Engineer: How does the starting antibody Fv sit on its target, a COX assembly mitochondrial protein from Zingiberales?

Target sequence: MGIEEGGGGASVAIPSGCGSLHRALLECHRRAGDPRQRSVLCRHLNRSLAECVVAECCPEESEAVRSLCSSAGTALKRSQCQRAQLALSVCLSSHQLPDS

Starting design: VH: EVQLQQSGPELVQPGASVKISCKTSGYDISRLSLHWVKQSHGKSLEWIGGIFPKVDATSYKQSFKDKATLTVDKSSSTAYMELNSLTSEDSAVYYCATGRHKYWGQGTLVTVSA VL: DILLTQSPAILSVSPGERVSFSCRASQSVYFRLHWFQQRINGSPRLLIEYTSSLQSGIPSRFSGSGSGTDFTLTINSVESEDIADYYCQQSEEYPVTFGSGTKLEIK

Modelled complex:
Amino acid sequence: MGIEEGGGGASVAIPSGCGSLHRALLECHRRAGDPRQRSVLCRHLNRSLAECVVAECCPEESEAVRSLCSSAGTALKRSQCQRAQLALSVCLSSHQLPDS
Amino acid sequence: EVQLQQSGPELVQPGASVKISCKTSGYDISRLSLHWVKQSHGKSLEWIGGIFPKVDATSYKQSFKDKATLTVDKSSSTAYMELNSLTSEDSAVYYCATGRHKYWGQGTLVTVSA
Amino acid sequence: DILLTQSPAILSVSPGERVSFSCRASQSVYFRLHWFQQRINGSPRLLIEYTSSLQSGIPSRFSGSGSGTDFTLTINSVESEDIADYYCQQSEEYPVTFGSGTKLEIK
């Protein structure tokens, strides 16, 4: 999770629907003077941006997890949730580029 | 171009079942979830459930769990919804739509006669 | 289930006017709020996804804003083709739910 995916020949661009969150995070980082303050003061914005990027990059997989993992239950329900979580993980991995 | 073509209107008697089809084209039916939505006359839209082919799963709104059955036939690129034990409260237009509801079928009117 | 309340039920405006549609959620839906247009005898049409993401093919006069529990759809300059019902939908929590709708009329 997050926009700090691995480096490669090309970076994952911030989806257009996440632009305002990205700008807010950059402004928060600018106001915070050092990396420790940034990790504390800007944590909620970083989390919100990461969740937005996941929803924009892997929307079908994200919605499947939300639909199928909403209840604890039978072995079947847990299996469907686990399959959905794996599918999301695979999709997110495909948006992480190899080292450049 | 993504298209969802639904089967035609149904006039049925109380207690009967109906099976509505949603034929897809312009995308691989196994890649996107497909959802069904009910719209009663003069009322808003109500999500019935969705089928998630990539993970071989279905999900239903609790109130529809014993009413609707969702299936997909990948070889014909067609999704189906079967509604059982019909009552007048089931009279509505039923839509199929892709996962994030970007593409919709034209709707299928189901009328349950007295 | 998350209740979405749309207000007003009817908006009556003249062509060229700016109009705003309100949608309020019974609990936070964060950014997972979407807007649909439904013309008479038509299917719903996705306009805005994730609060403010304008869908391809949708005129730029449409925009969305808000967060948490309060969301707005805006048409900057209403055209006659915009006569329709407008619905919000949340996807934060399943089952996904729709608002009651706002009807746009032209005076």

Analyst: It lies across a largely helical surface. The heavy chain (HC) reaches target Glu60, Glu61, Ala64, Ser67, Leu68 and Arg83, while the light chain (LC) covers target Glu51, Cys52, Ala55, Glu63 and Arg66. All structures and outcomes here are computed, not measured. Numbering is sequential along each chain, and residues without an HC or LC label are the target's.

Engineer: What happens with LC Y30D and LC Y94I?

Analyst: They give a predicted gain and become the reference. LC Tyr30 has no steady contact, and its replacement sits near the like-charged Glu51. LC Ile94 touches Ser67 but loses the tyrosine's hydrogen bond to Glu63 and packing on Arg66. LC Phe31 newly reaches Leu21, though the contacts do not clearly explain the gain.

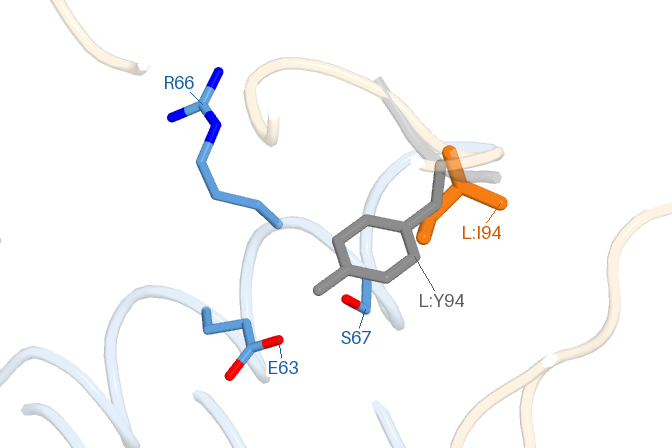
LC Y94I near target Glu63, Arg66 and Ser67, with the old side chain gray, the new one orange and target residues blue. Only one of the repeated predictions is pictured each time, with dashes for its possible hydrogen bonds; the discussion ignores those that don't recur across predictions.

Engineer: And HC A57L with LC F31K?

Analyst: That candidate is far inferior by the score, and cannot be placed reliably. In the reference, HC Ala57 rests against Leu68 and Gln80, and LC Phe31 against Leu21, Glu51, Cys52 and Ala55. Leucine may crowd the first site, or lysine may bring charge into the mostly nonpolar second.

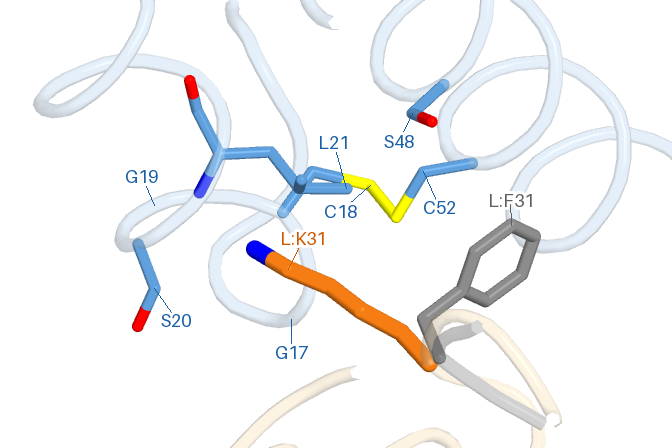
LC F31K laid onto the earlier design's pose, near target Ser20, Leu21, Ser48 and Cys52.

Engineer: What about HC F52Y and LC F31Y?

Analyst: The pair is expected to hurt. HC Tyr52 keeps its packing and adds a hydrogen bond to Ser67. LC Tyr31 holds Leu21 but leaves Glu51, Cys52 and Ala55, so its hydroxyl may suit that patch poorly.

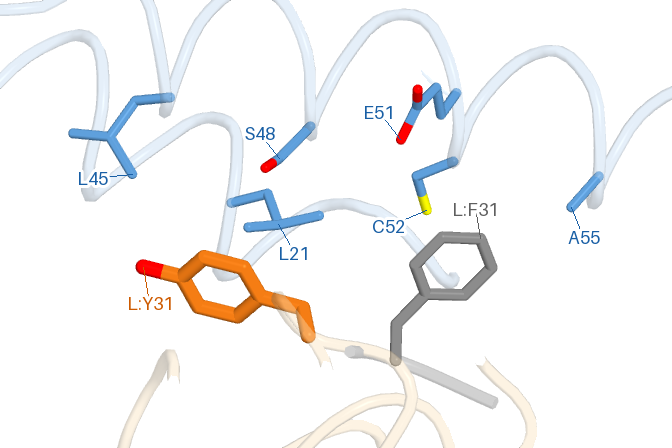
LC F31Y beside target Leu21, Glu51, Cys52 and Ala55.

Engineer: How do HC R31K and LC I94Y fare?

Analyst: They outperform the reference in silico and replace it. HC residue 31 only grazes Glu60 either way. Restored LC Tyr94 hydrogen-bonds to Glu63 and lies against Arg66 and Ser67, and HC Ser59 regains a bond to Ser67. The tyrosine is the likelier cause, though it is not isolated.

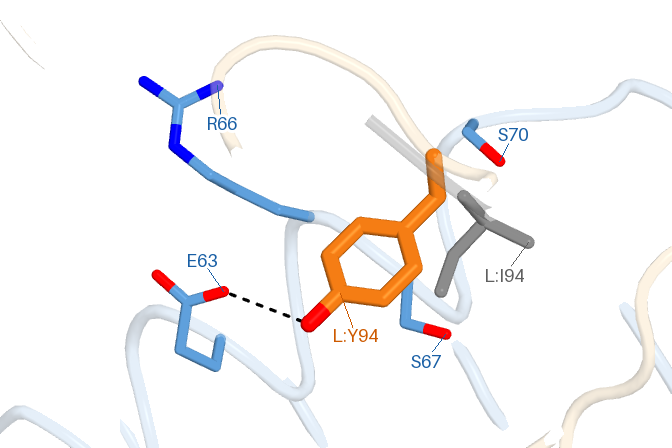
LC I94Y with target Glu63, Arg66 and Ser67.

Engineer: What comes of HC F52Y with LC E92D?

Analyst: A predicted loss. HC Tyr52 adds a hydrogen bond to Ser67 and contact with Leu68, and the shorter LC Asp92 keeps both the backbone bond and the salt bridge to Arg66. Elsewhere, LC Ser52 loses its bond to Ser20, perhaps reflecting a small shift in fit.

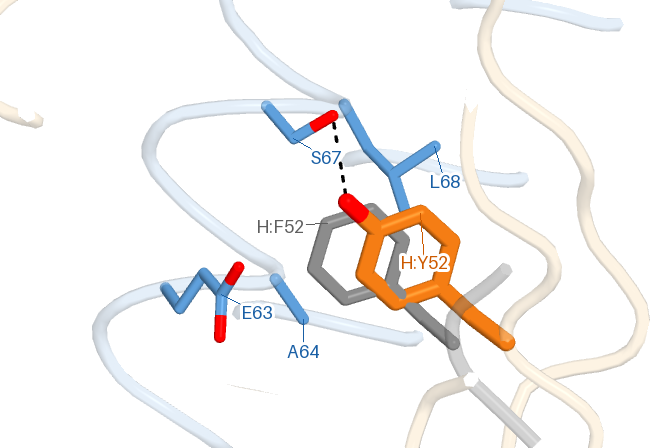
HC F52Y among target Glu63, Ala64, Ser67 and Leu68.

Engineer: Suppose the edits are LC S91R and LC E92W.

Analyst: They are computed to be unfavorable. LC Ser91 makes only marginal contact, whereas arginine there forms a salt bridge with Glu63. LC Trp92 keeps the backbone bond to Arg66 but trades the salt bridge for packing, and LC Arg32 switches its pairing from Glu51 to Glu63. The added bulk may cost more than the new contacts return.

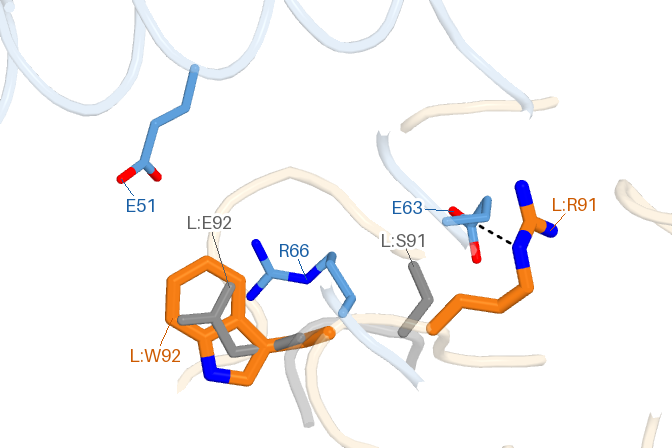
LC E92W and LC S91R with target Glu51, Glu63 and Arg66.

Engineer: And LC S91G with LC Y94I?

Analyst: The predicted loss is large. LC Ile94 again gives up Glu63 and Arg66, and the bond from HC Ser59 to Ser67 goes too. LC Gly91 drops a faint contact with Glu63 and may loosen the loop.

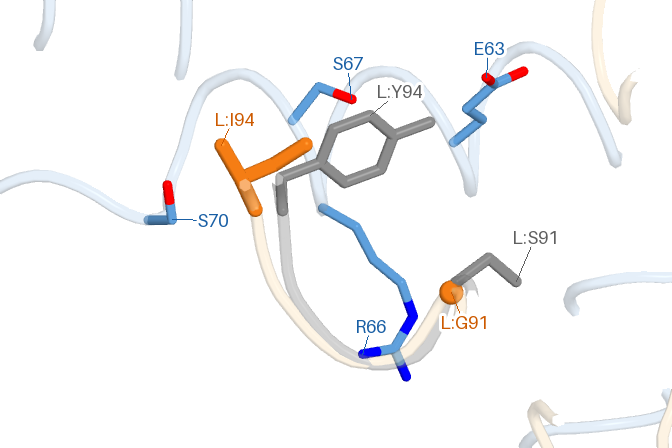
LC Y94I and LC S91G near target Glu63, Arg66 and Ser67.

Engineer: Where do HC F52Y and HC V55I land?

Analyst: They underperform in silico. HC Tyr52 hydrogen-bonds to Ser67 instead of packing against it, and HC Ile55 keeps Arg83 while reaching Ala84. However, LC Asp30 loses a bond to Ser48, and LC Phe31 leaves Leu21 and Ser48. Extra bulk under the HC may tilt the LC away.

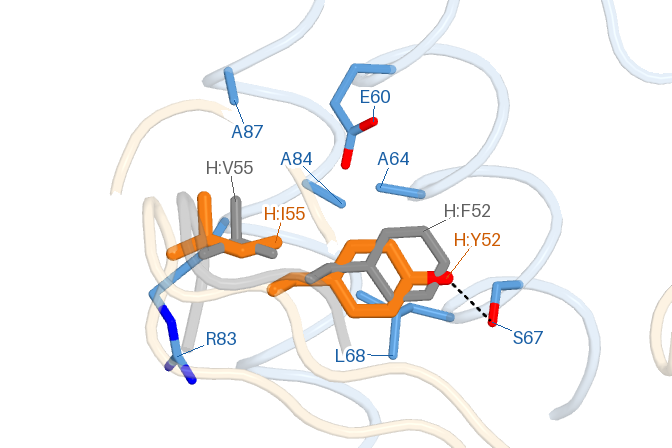
HC V55I and HC F52Y with target Ala64, Ser67, Arg83 and Ala84.

Engineer: What about HC D56P and LC S91I?

Analyst: This candidate is inferior by the score. HC Pro56 keeps the backbone bond to Arg83, and LC Ile91 is as marginal a contact as serine. The cost may be indirect: HC Val55 shifts its packing from Arg83 to Leu68 and Gln80, LC Asp30 loses Ser48, and LC Phe31 loses Leu21.

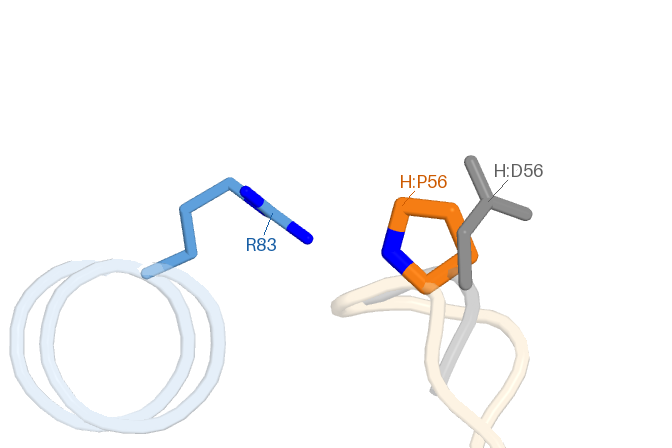
HC D56P next to target Arg83.

Engineer: How does HC K54R with LC Y94Q compare?

Analyst: It is expected to hurt. HC residue 54 forms a salt bridge with Glu61 as either lysine or arginine. LC Gln94 bonds to Ser67 but misses Glu63 and Arg66, and HC Ser59 loses Ser67. Polarity alone seems a poor substitute for the tyrosine ring.

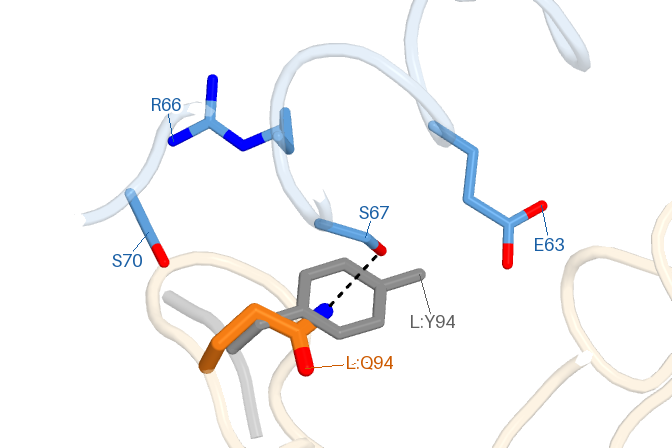
LC Y94Q beside target Glu63, Arg66 and Ser67.

Engineer: And HC S33H with HC S59L?

Analyst: They are computed to be strongly unfavorable, with no dependable binding pose. HC Ser33 holds Glu60 through backbone and side chain, and HC Ser59 bonds to Ser67. Histidine may be too large, and leucine has no hydroxyl, but either edit could be responsible.

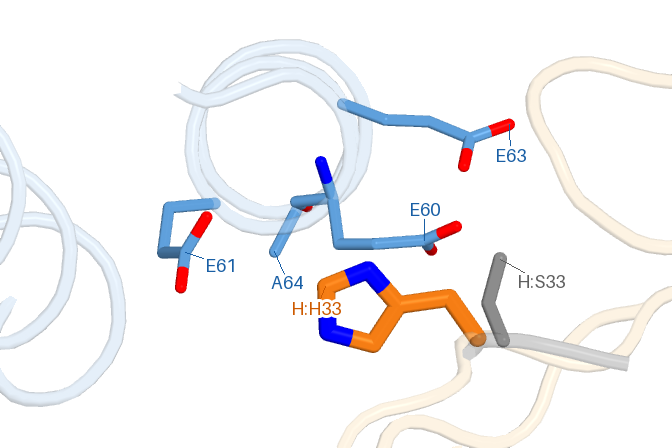
HC S33H near target Glu60, Glu61, Glu63 and Ala64.

Engineer: What do LC Y50H and LC E92H do?

Analyst: They are superior by the score and carry forward as the reference. LC Tyr50 only packs against Ala55 and Glu56, whereas histidine keeps Ala55 and hydrogen-bonds to Glu56. LC His92 retains the backbone bond to Arg66 and replaces the salt bridge with a hydrogen bond. Compact polar rings plausibly suit these charged neighbors, although the credit cannot be divided.

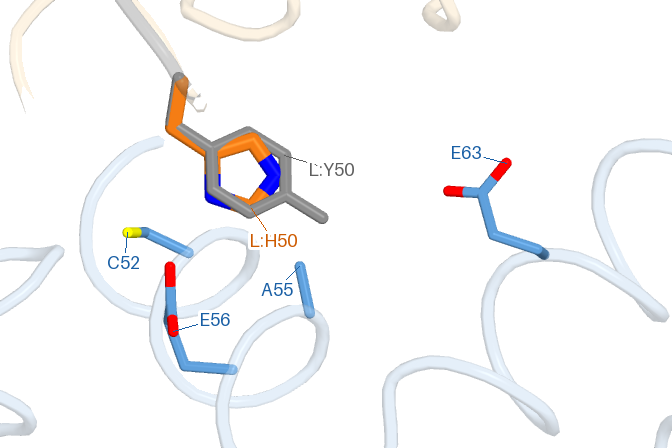
LC Y50H with target Cys52, Ala55, Glu56 and Glu63.

Engineer: How about HC D56N and LC D30E?

Analyst: Together they bring a predicted loss. HC Asn56 preserves the backbone bond to Arg83. The longer LC Glu30 exchanges the hydrogen bond to Ser48 for a salt bridge with Arg47, and stays near Glu51. That exchange may be a poor one, or the lost HC charge may matter.

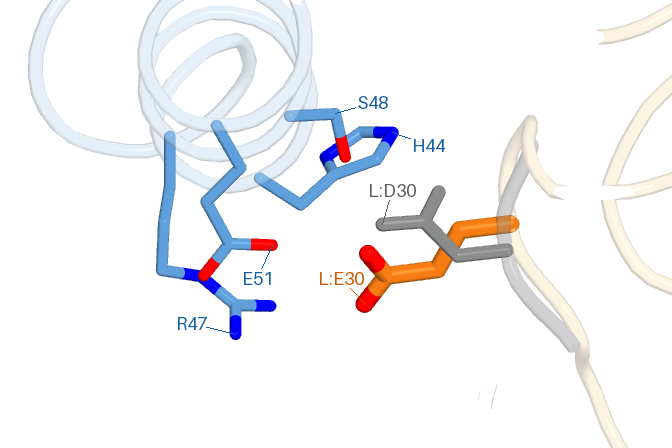
LC D30E near target Arg47, Ser48 and Glu51.

Engineer: And HC S33T with LC H50Y?

Analyst: That candidate underperforms badly in silico. HC Thr33 keeps serine's bonds to Glu60, but neighboring HC Leu32 loses its packing there. LC Tyr50 only brushes Ala55 and Glu56, and LC His92 loses its side-chain bond to Arg66. Despite new contacts elsewhere, even an added methyl may disturb the seating.

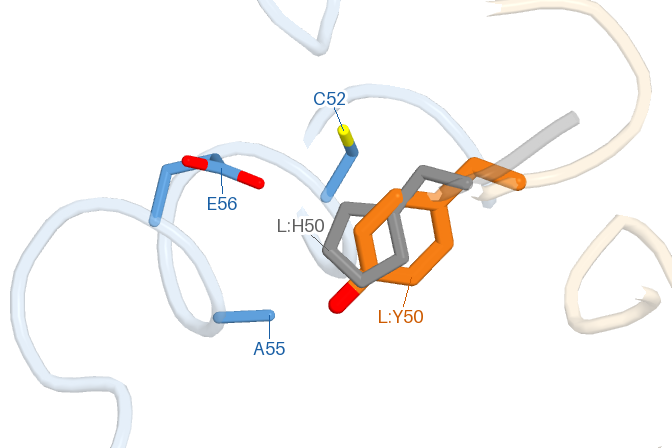
LC H50Y beside target Cys52, Ala55 and Glu56.

Engineer: What if LC H50Y comes with HC F52Y?

Analyst: The combination is computed to be unfavorable. HC Tyr52 adds the Ser67 bond and Leu68 contact. LC Tyr50 keeps Ala55 but bonds to Glu63 instead of Glu56. Both returns to tyrosine there give up the Glu56 bond, which suggests that histidine fits better.

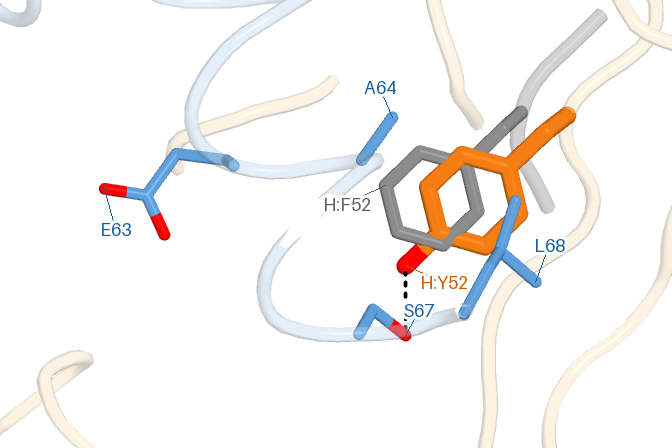
HC F52Y with target Ala64, Ser67 and Leu68.

Engineer: What follows from HC S33K and LC S52R?

Analyst: A large predicted loss, with the binder's position left uncertain. The replaced serines bond to Glu60 and Ser20, respectively. Lysine might seem to complement Glu60, but these close contacts may have no room for long side chains.

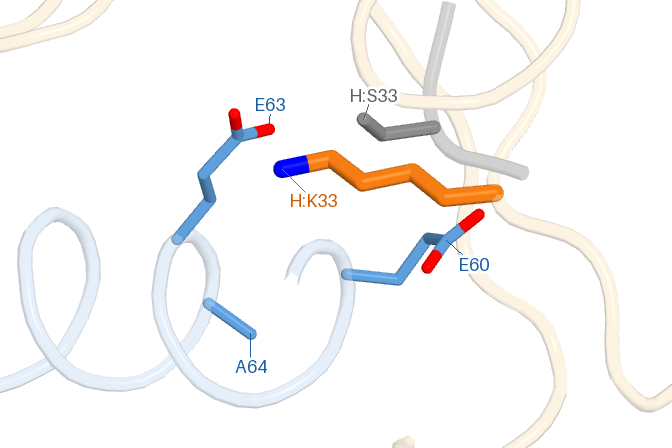
HC S33K near target Glu60, Glu63 and Ala64.

Engineer: And HC F52Y with LC H92D?

Analyst: The candidate is about level by the score, so the reference stays. HC Tyr52 again adds the Ser67 bond and Leu68 contact, while LC Asp92 makes a salt bridge with Arg66 in place of histidine's hydrogen bond. Both edits may be neutral here, or they may offset each other.

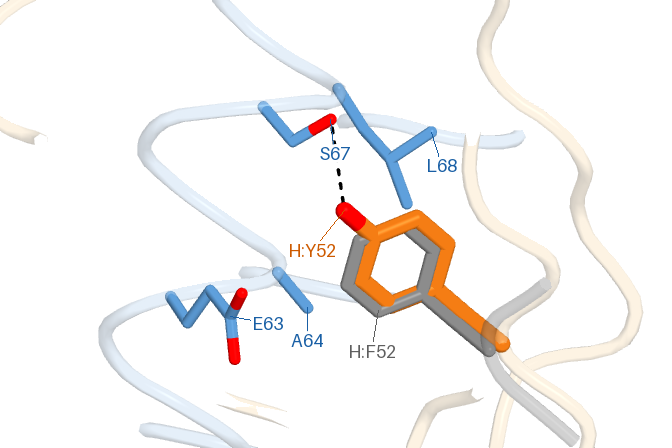
HC F52Y against target Ala64, Ser67 and Leu68.

Engineer: What about HC S59R and HC G99S?

Analyst: They are computed to be roughly neutral and are not kept. HC Arg59 bonds to the backbone of Ser67. HC Ser99 bonds to Glu60 and Glu63, where glycine only skims Glu60. HC Asp56 loses its backbone bond to Arg83, which may cancel those additions.

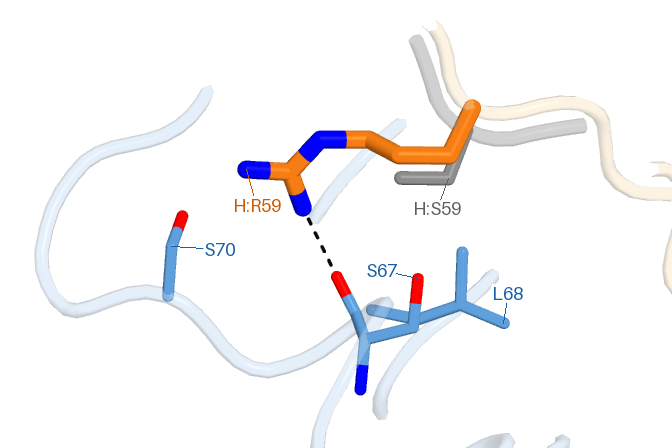
HC S59R near target Ser67, Leu68 and Ser70.

Engineer: Which design is best overall?

Analyst: The one carrying HC R31K, LC Y30D, LC Y50H and LC E92H, with LC Tyr94 restored. It is far superior to the start by the score, and its interface is predicted with confidence.

Final design: VH: EVQLQQSGPELVQPGASVKISCKTSGYDISKLSLHWVKQSHGKSLEWIGGIFPKVDATSYKQSFKDKATLTVDKSSSTAYMELNSLTSEDSAVYYCATGRHKYWGQGTLVTVSA VL: DILLTQSPAILSVSPGERVSFSCRASQSVDFRLHWFQQRINGSPRLLIEHTSSLQSGIPSRFSGSGSGTDFTLTINSVESEDIADYYCQQSHEYPVTFGSGTKLEIK

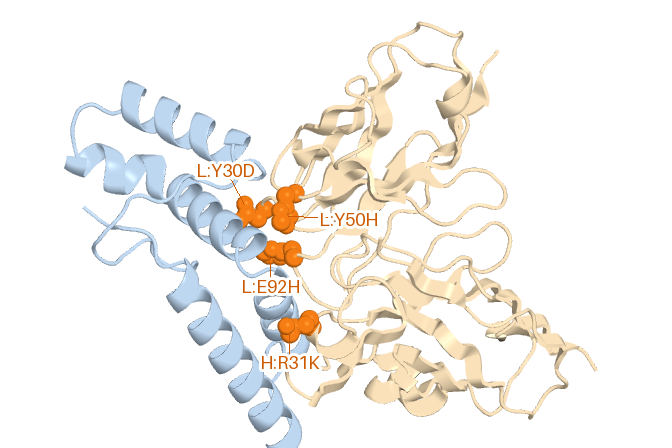
The whole final complex, with the target pale blue, the binder pale orange and side chains that differ from the start as orange spheres.

Engineer: So what does this target want from a binder?

Analyst: The predictions favor a close fit along the helical stretch from Glu60 to Leu68. That means a small serine at HC 33 for Glu60, a positive side chain at HC 54 for Glu61, and phenylalanine at HC 52 over Ala64 and Ser67. Tyrosine at LC 94 spans Glu63, Arg66 and Ser67, while LC 92 needs a polar partner for Arg66, such as histidine.

On the flanks, they favor phenylalanine at LC 31 over Leu21, Cys52 and Ala55, histidine at LC 50 for Glu56, aspartate at LC 30 for Ser48, and the backbone of HC 55 and 56 against Arg83.

They disfavor enlarging HC Ser33, replacing LC Ser91, making LC 31 more polar or removing the ring at LC 94. Tyrosine at HC 52 never appears in a predicted gain, despite its extra hydrogen bond. Because the edits come in pairs, these preferences are inferences, but added contacts alone are a poor guide to predicted binding.